# Nanobody variants against a type II toxin-antitoxin system RelE/ParE family toxin from Cyclobacteriaceae

Target sequence: MGKPEIIWDVKARNSLKKQIDHIKKDSLQAAEKIRDDIFDILDDLPANPLKFPSDKFKTDNDGNSRAFEKHGLRIAYLVSESYIKILRVRHVKQEPQQY

Starting nanobody, numbered sequentially along the chain: QVQLVESGGGLVQAGGSLRLSCAASESISSVNSMGWFRQAPGPEREFVATIILLLDFTYYRNSVKGRFTISRDNAKNTVYLQMNNMKPEDTAVYYCAAGRFLTGRKVDRADYWGQGTQVTVSS

Folding the sequences together gives this model.
């Protein structure tokens, strides 16, 4: 069965790792739970790619750039026919930027 | 087509160590994780450990946490499972698996499986 592949923008991947590693300094258990909860969402995402709202920070968004928030992280992704691309990961307390 | 080849299984005394290797063929373009599952006599394969390849996030079955360590070699498309302080209940056929997001928390969705390697822990 052809499901969209999940791929990562390099900066998004690095930011997620940095955010999780930062949380780990305070609590390994919290870092693991946050990481696992995010990956559960991502694993379910190909079955309903438009589940989450359009990303208000994406300029000229045609409705295919989406985002969700979990555990204080905002994760933006692009929906295409053959893939879902993780575009950005930031902490919600960081100043948002258009992209 | 991707093939996974396990090695390093065998017989070990309780308290001993083994290191399993899983080499992937040159291209796994559609997968984001690799890991290990095991099957003792009985119907179910159980999760042991996985690694999210590009992020180096690791996940372990609780009963092996602190005893087993999963790692990878980026240059060789190879994942290792270092198994320390082994116990008789670790006896099983160990299977390498690859897929999108392999964890023990949801129905596992491995796209590729190895042939399995027998690990036997005697007391």
């Amino acid at each position: 069965m052809g499901k969209p592949e999940i791929i990562w923008d390099v900066k998004a991947r690095n930011s997620l790792k940095k955010q999780i590693d930062h949380i780990k300094k305070d609590s390994l258990q919290a870092a693991e739970k946050i990481r696992d909860d995010i990956f559960d969402i991502l694993d379910d995402l190909p079955a309903n790619p438009l589940k989450f709202p359009s990303d208000k920070f994406k300029t000229d968004n045609d409705g295919n750039s989406r985002a969700f928030e979990k555990h204080g992280l905002r994760i933006a992704y692009l929906v295409s026919e053959s893939y879902i691309k993780i575009l950005r990961v930031r902490h919600v307390k960081q100043e948002p930027q258009q992209y | 087509q991707v093939q996974l080849v396990e090695s390093g299984g065998g017989l070990v005394q309780a308290g001993g160590s083994l290191r399993l290797s899983c080499a992937a063929s040159e291209s796994i373009s559609s997968v984001n994780s690799m890991g290990w599952f095991r099957q003792a006599p009985g119907p179910e394969r159980e999760f042991v450990a996985t690694i999210i390849l590009l992020l180096d996030f690791t996940y372990y079955r609780n009963s092996v946490k602190g005893r087993f360590t999963i790692s990878r070699d980026n240059a060789k498309n190879t994942v290792y499972l270092q198994m320390n302080n082994m116990k008789p209940e670790d006896t099983a056929v160990y299977y390498c698996a690859a897929g999108r997001f392999l964890t023990g928390r949801k129905v596992d969705r491995a796209d590729y499986w190895g042939q399995g390697t027998q690990v036997t822990v005697s007391s």

All structures and binding changes were computed from modelled interfaces, not measured.

## 1. Positions 32 and 58

The first variant changed the nanobody's asparagine 32 to leucine and threonine 58 to glutamine. Asn32, in CDR1, had grazed target Ile6 and Trp8, while the backbone of Thr58, in CDR2, had hydrogen-bonded to target Arg35. The pair was predicted to weaken binding. No reliable pose emerged, leaving the cause unresolved.

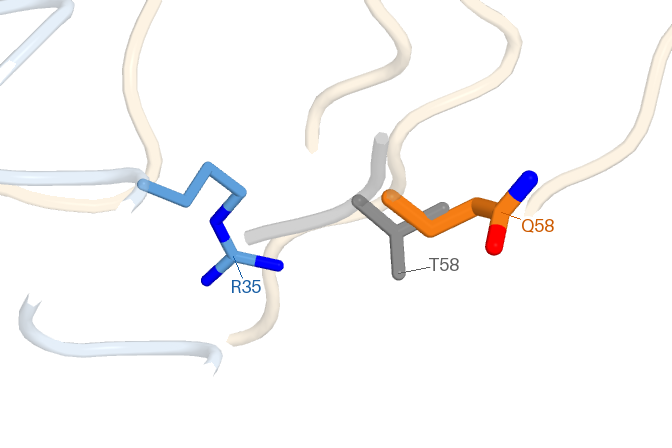
Threonine 58 to glutamine near target Arg35, with the old side chain gray, the new one orange and target residues blue. Here and below, any dashes link polar atoms that lie close in one sampled model; the text goes by what most predictions agree on, which may be fewer bonds.

## 2. Position 101

The starting nanobody, still the working design, had phenylalanine 101 changed to arginine. This CDR3 ring had rested against target Ile6, Phe39, Leu42 and Asp43. Predicted binding weakened, and the complex could not be modelled confidently. In this setting, a charge may have substituted poorly for hydrophobic packing.

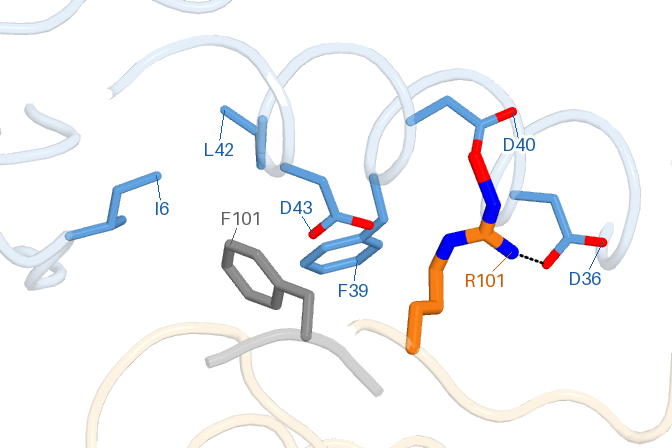
Phenylalanine 101 to arginine, with target Ile6, Phe39, Leu42 and Asp43.

## 3. Positions 54 and 55

Two CDR2 replacements came together: leucine 54 to isoleucine and leucine 55 to histidine. Both leucines had touched target Arg13, and Leu55 also met target Trp8 and Phe39. Weaker binding was predicted. The pose was uncertain, and neither replacement could be singled out.

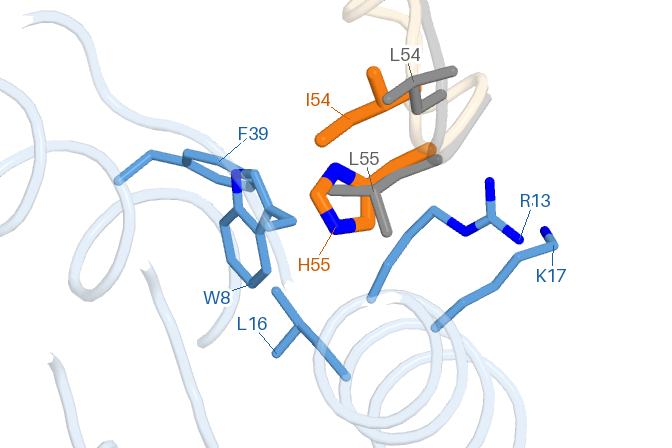
Leucine 54 to isoleucine and leucine 55 to histidine, near target Trp8, Arg13 and Phe39.

## 4. Position 55

Changing leucine 55 to isoleucine altered only the branching of the side chain facing target Trp8, Arg13 and Phe39. This was predicted to weaken binding. No dependable structure was obtained, but the result suggested that shape mattered here as well as hydrophobicity.

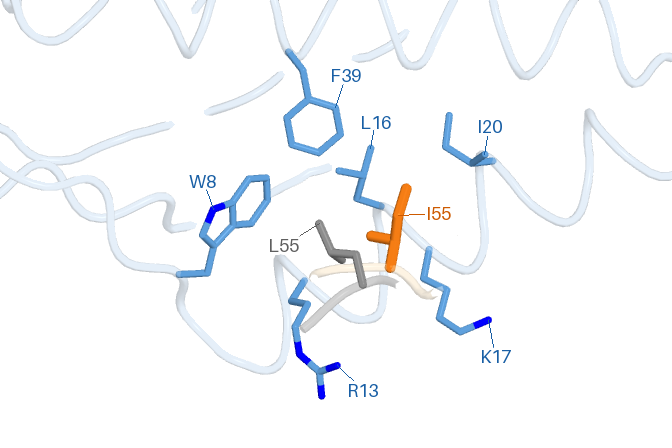
Leucine 55 to isoleucine, with target Trp8, Arg13 and Phe39.

## 5. Positions 100 and 109

In CDR3, arginine 100 to serine was combined with arginine 109 to asparagine. Arg100 had hydrogen-bonded to the backbone of target Pro4 and lain against target Ile6 and Pro46; Arg109 had sat near the like-charged target Lys3. The model predicted weaker binding and settled on no clear pose. Losing Arg100's contacts may have outweighed any relief of repulsion.

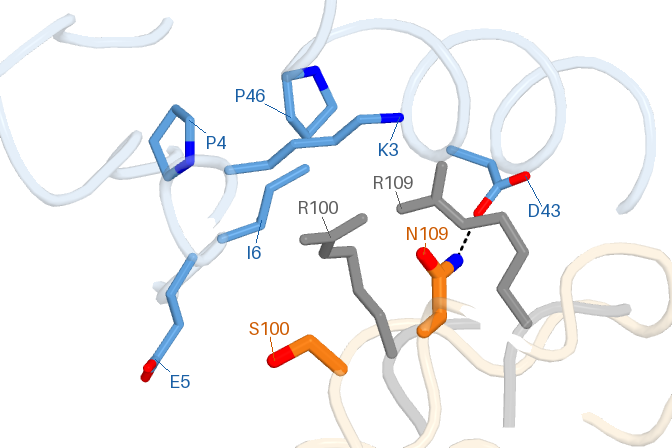
Arginine 100 to serine and arginine 109 to asparagine, near target Lys3, Pro4, Ile6 and Pro46.

## 6. Positions 55 and 101

This variant changed leucine 55 to proline and phenylalanine 101 to aspartate, two residues that had flanked target Phe39. It was predicted to weaken binding. Although the placement was unreliable, plausible causes included lost packing and an added negative charge near target Asp43.

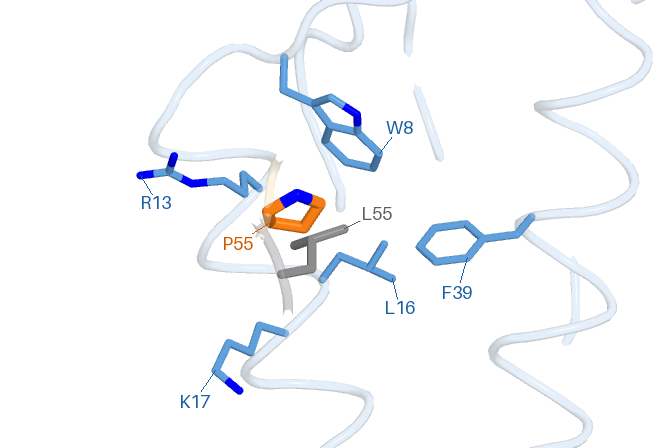
Leucine 55 to proline, with target Trp8, Arg13 and Phe39.

## 7. Position 58

Next came threonine 58 to proline, where the nanobody's backbone had bonded to target Arg35. The replacement was predicted to strengthen binding and entered the working design. Pro58 kept that bond, while Leu54 gained target Trp8 and Phe39, and Leu55 traded target Trp8 and Arg13 for Leu16. Proline's restricted backbone may have helped CDR2 settle differently.

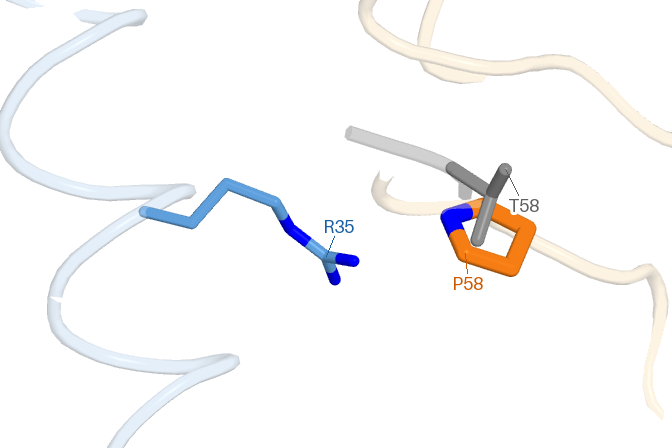
Threonine 58 to proline beside target Arg35.

## 8. Position 55

Leucine 55 to tryptophan enlarged a residue that by then touched target Leu16, Lys17, Ile20 and Phe39. Binding was predicted to weaken. Trp55 reached target Trp8 and hydrogen-bonded to the backbone of target Arg13, but the pose shifted and Leu54 lost target Trp8 and Phe39. The double ring was perhaps too bulky.

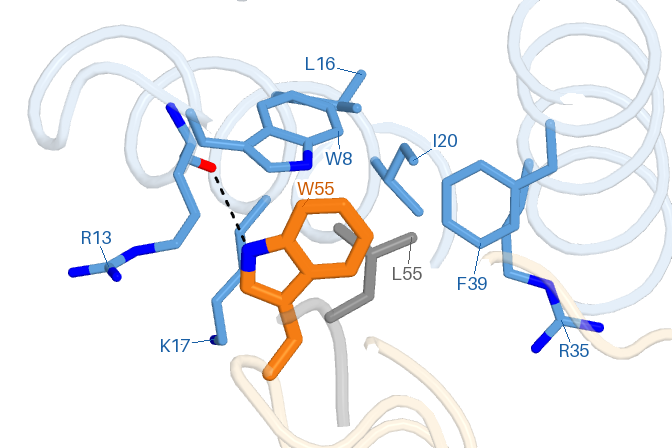
Leucine 55 to tryptophan among target Trp8, Arg13, Leu16, Lys17 and Phe39.

## 9. Position 59

The replacement was tyrosine 59 to histidine. This CDR2 tyrosine had lain against target Arg35 and Asp36, hydrogen-bonding to both. Predicted binding was essentially unchanged, so Tyr59 stayed. His59 retained only the contacts with Arg35, suggesting that those with Asp36 were dispensable or offset by small gains elsewhere.

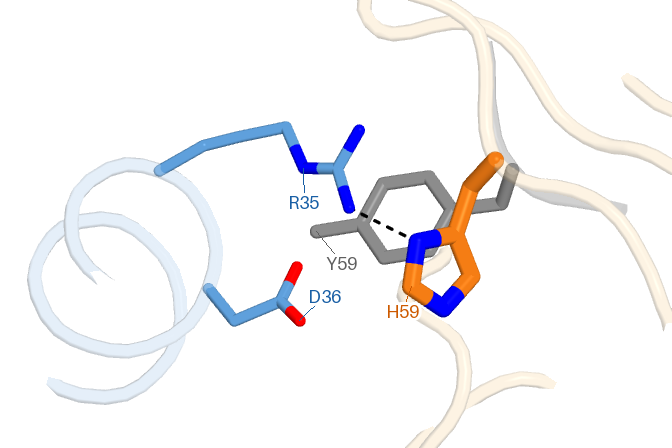
Tyrosine 59 to histidine, with target Arg35 and Asp36.

## 10. Positions 55 and 101

Leucine 55 to phenylalanine accompanied phenylalanine 101 to arginine. Leu55 had contacted target Leu16, Lys17, Ile20 and Phe39, and Phe101 target Phe39, Asp40 and Asp43. Together they were predicted to strengthen binding, and both were kept.

In a shifted pose, Phe55 nestled among target Trp8, Arg13, Leu16 and Phe39, its backbone bonding to target Lys17. Arg101 formed salt bridges with target Asp40 and Asp43. Since arginine had fared poorly in variant 2, its fit probably depended on Phe55, Pro58 or the altered pose.

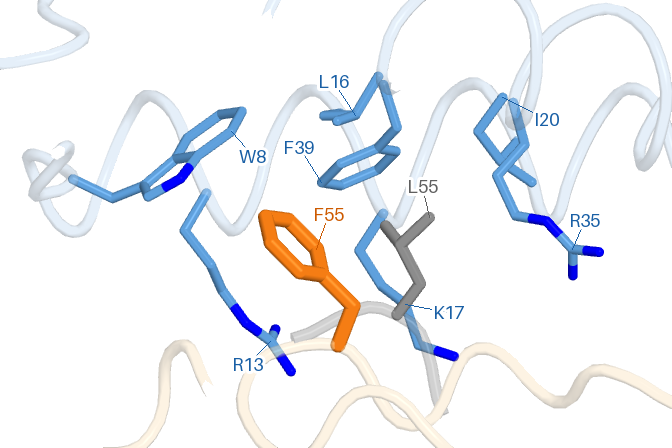
Leucine 55 to phenylalanine among target Trp8, Arg13, Leu16, Lys17 and Phe39.

## 11. Position 102

Leucine 102 to tyrosine altered a CDR3 residue with no consistent target contact. Stronger binding was predicted, and the variant became the working design. The pose moved again: Tyr102 lay against target Phe39, Leu42 and Asp43, hydrogen-bonded to target Trp8, and bonded through its backbone to Asp43. A ring with a polar tip apparently suited this partly hydrophobic patch.

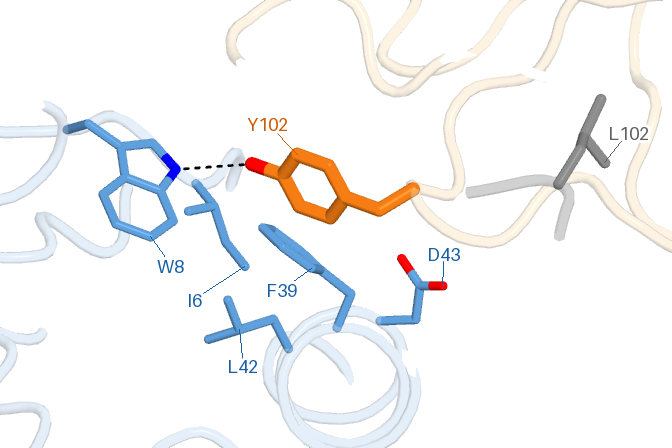
Leucine 102 to tyrosine near target Trp8, Phe39, Leu42 and Asp43, with the old binder superimposed on the new pose.

## 12. Position 52

In CDR2, isoleucine 52 to tyrosine replaced a compact side chain resting on target Phe39. This was predicted to weaken binding greatly. Tyr52 added contact with target Arg35 and a hydrogen bond to target Asp36, but Tyr59 lost its bond to Asp36, and Leu54 its backbone bond to target Arg13. The larger ring probably crowded the loop.

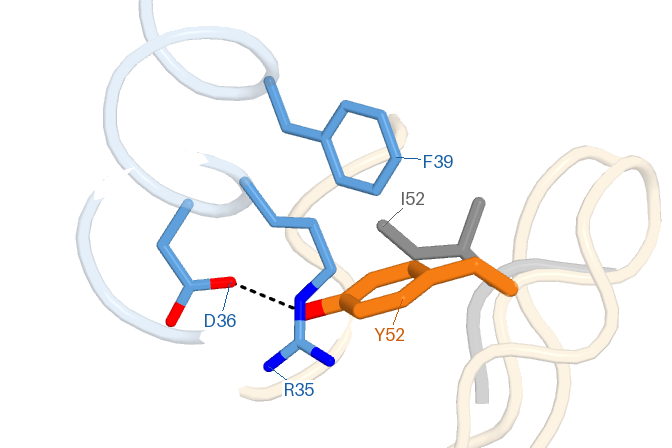
Isoleucine 52 to tyrosine, with target Arg35, Asp36 and Phe39.

## 13. Positions 58 and 59

Proline 58 to isoleucine was paired with tyrosine 59 to phenylalanine. Both had hydrogen-bonded to target Arg35, and Tyr59 also to target Asp36. Predicted binding weakened. Ile58 preserved the backbone bond, whereas Phe59, lacking a hydroxyl, kept only packing. Because histidine had retained the Arg35 bond without penalty, its loss may have mattered, although Ile58 could also have contributed.

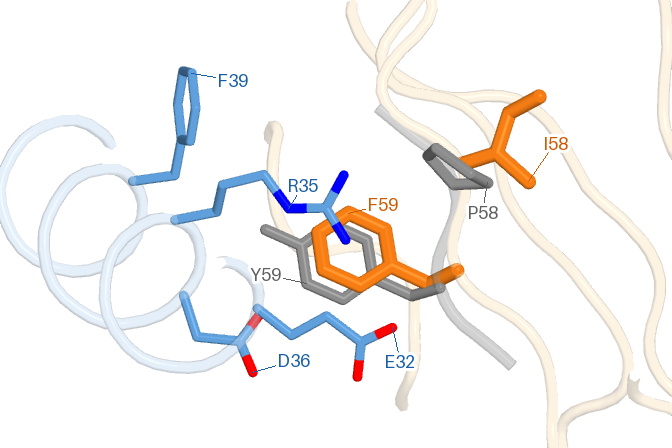
Proline 58 to isoleucine and tyrosine 59 to phenylalanine, near target Arg35 and Asp36.

## 14. Positions 103 and 109

The CDR3 replacements were threonine 103 to asparagine and arginine 109 to serine. Thr103 had touched target Phe39 and hydrogen-bonded to target Asp40 and Asp43, two acids that Arg109 only brushed. The pair was predicted to strengthen binding and was carried forward. Asn103 kept a bond to Asp40 and a backbone bond to Asp43, while Ser109 made no lasting contact. These sparser contacts did not explain the gain.

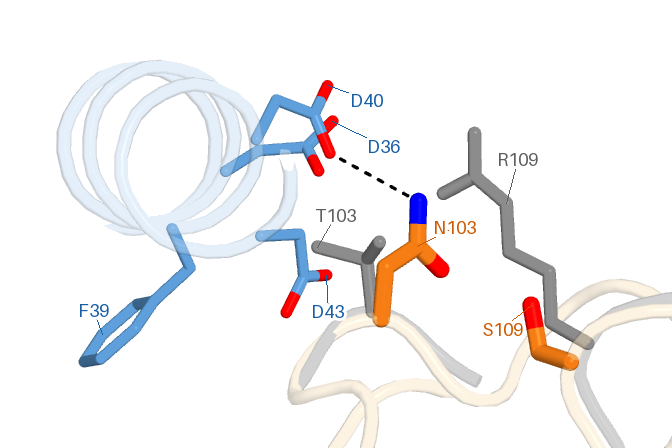
Threonine 103 to asparagine and arginine 109 to serine, near target Phe39, Asp40 and Asp43.

## 15. Positions 58 and 109

Proline 58 to threonine and serine 109 to arginine restored two starting residues. Pro58 had bonded to target Arg35, and Ser109 had made no regular contact. Little change in binding was predicted, and the working design stood. Thr58 kept the backbone bond, and Arg109 skimmed target Asp40 and Asp43. Unless the effects cancelled, proline was no longer needed and Asn103 accounted for the preceding gain.

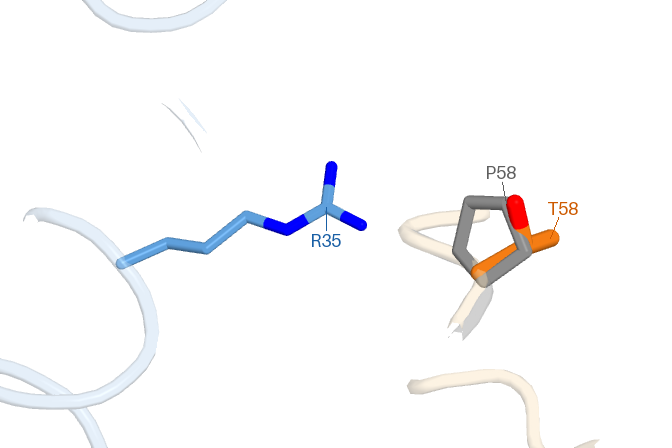
Proline 58 to threonine beside target Arg35.

## 16. Position 52

Isoleucine 52 to tryptophan revisited the contact with target Phe39. Much weaker binding was predicted. Trp52 also reached target Trp8 and Leu16, but Leu54 and Phe55 lost their backbone bonds and Phe57 left target Phe39. As with tyrosine, extra bulk appeared to disturb its neighbors.

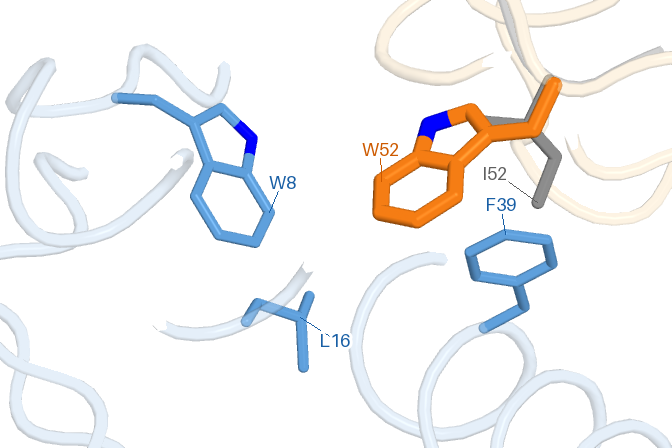
Isoleucine 52 to tryptophan, with target Trp8, Leu16 and Phe39.

## 17. Positions 57 and 102

Phenylalanine 57 to tyrosine came with tyrosine 102 to glutamate. Phe57, in CDR2, had contacted target Lys17, Ile20, Arg35 and Phe39; Tyr102 had engaged target Trp8, Phe39, Leu42 and Asp43. The combination was predicted to weaken binding sharply. Tyr57 lost Lys17, and Glu102 lost Trp8 and Leu42. A carboxylate near target Asp43 was a likely liability, though neither replacement was tested alone.

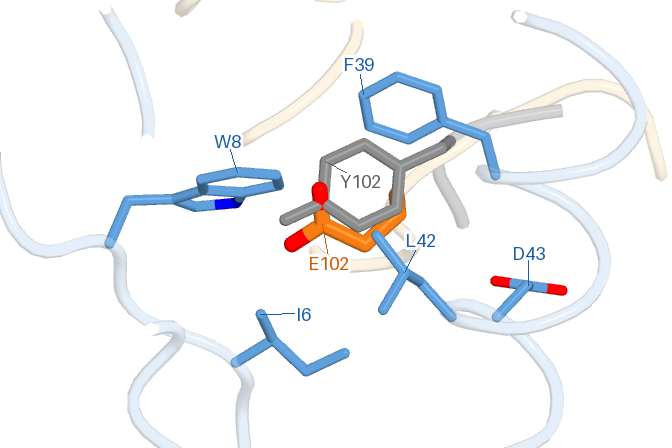
Tyrosine 102 to glutamate, with target Trp8, Phe39, Leu42 and Asp43.

## 18. Positions 54 and 103

This variant changed leucine 54 to phenylalanine and asparagine 103 to proline. Leu54 had touched target Trp8 and bonded through its backbone to target Arg13; Asn103 had bonded to target Asp40 and Asp43. Predicted binding fell steeply. Phe54 reached target Phe39 but lost the backbone bond, and Phe55 slid off target Trp8 and Arg13. Pro103, unable to donate hydrogen bonds, merely grazed Asp40. Either disruption could have been responsible.

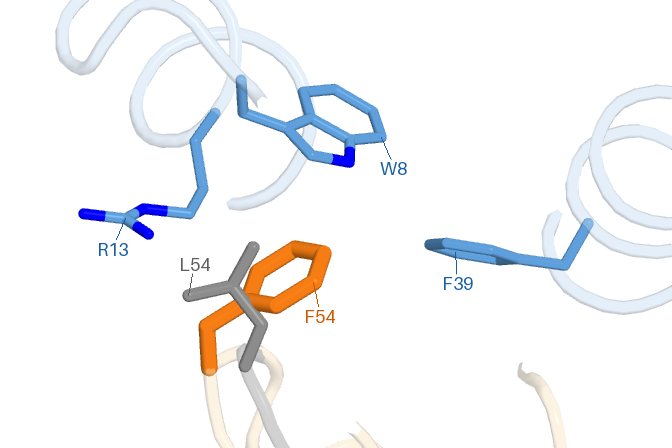
Leucine 54 to phenylalanine, with target Trp8, Arg13 and Phe39.

## Final design and target preferences

Variant 14 was the best overall, carrying Phe55, Pro58, Arg101, Tyr102, Asn103 and Ser109. Its interface was modelled confidently, and it was predicted to bind far more strongly than the starting nanobody.

Final sequence: QVQLVESGGGLVQAGGSLRLSCAASESISSVNSMGWFRQAPGPEREFVATIILLFDFPYYRNSVKGRFTISRDNAKNTVYLQMNNMKPEDTAVYYCAAGRRYNGRKVDSADYWGQGTQVTVSS

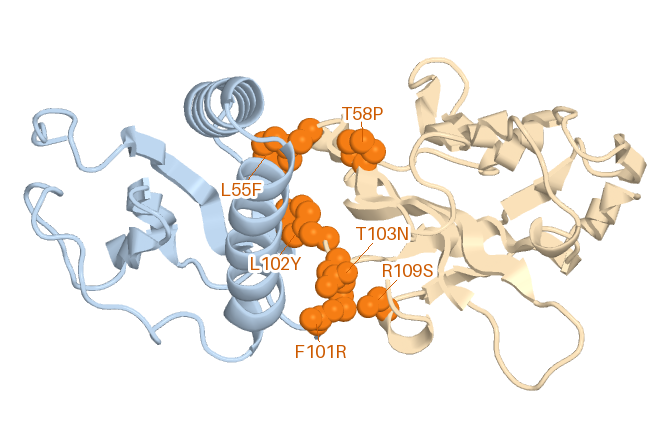
The final complex, with the target pale blue, the binder pale orange and side chains differing from the start as orange spheres.

The predictions favored covering the hydrophobic surface around target Trp8, Leu16, Ile20, Phe39 and Leu42 with closely fitted nanobody side chains: compact Ile52 and Leu54, aromatic Phe55 and Phe57, and hydrogen-bonding Tyr102. Target Arg35 was served by the backbone at position 58 and a polar ring at 59. The target's acidic residues suited positive or polar partners, with Arg101 facing Asp43 and Asp44 in the final pose, Asn103 facing Asp40, Arg105 facing Asp36, and framework Lys65 facing Glu32.

The predictions disfavored large rings at 52 and tryptophan or isoleucine at 55. Less certainly, because they came in pairs, they disfavored acids at 101 or 102 and proline at 103. Added contacts generally did not help when they cost CDR2 its backbone hydrogen bonds to target Arg13 and Lys17.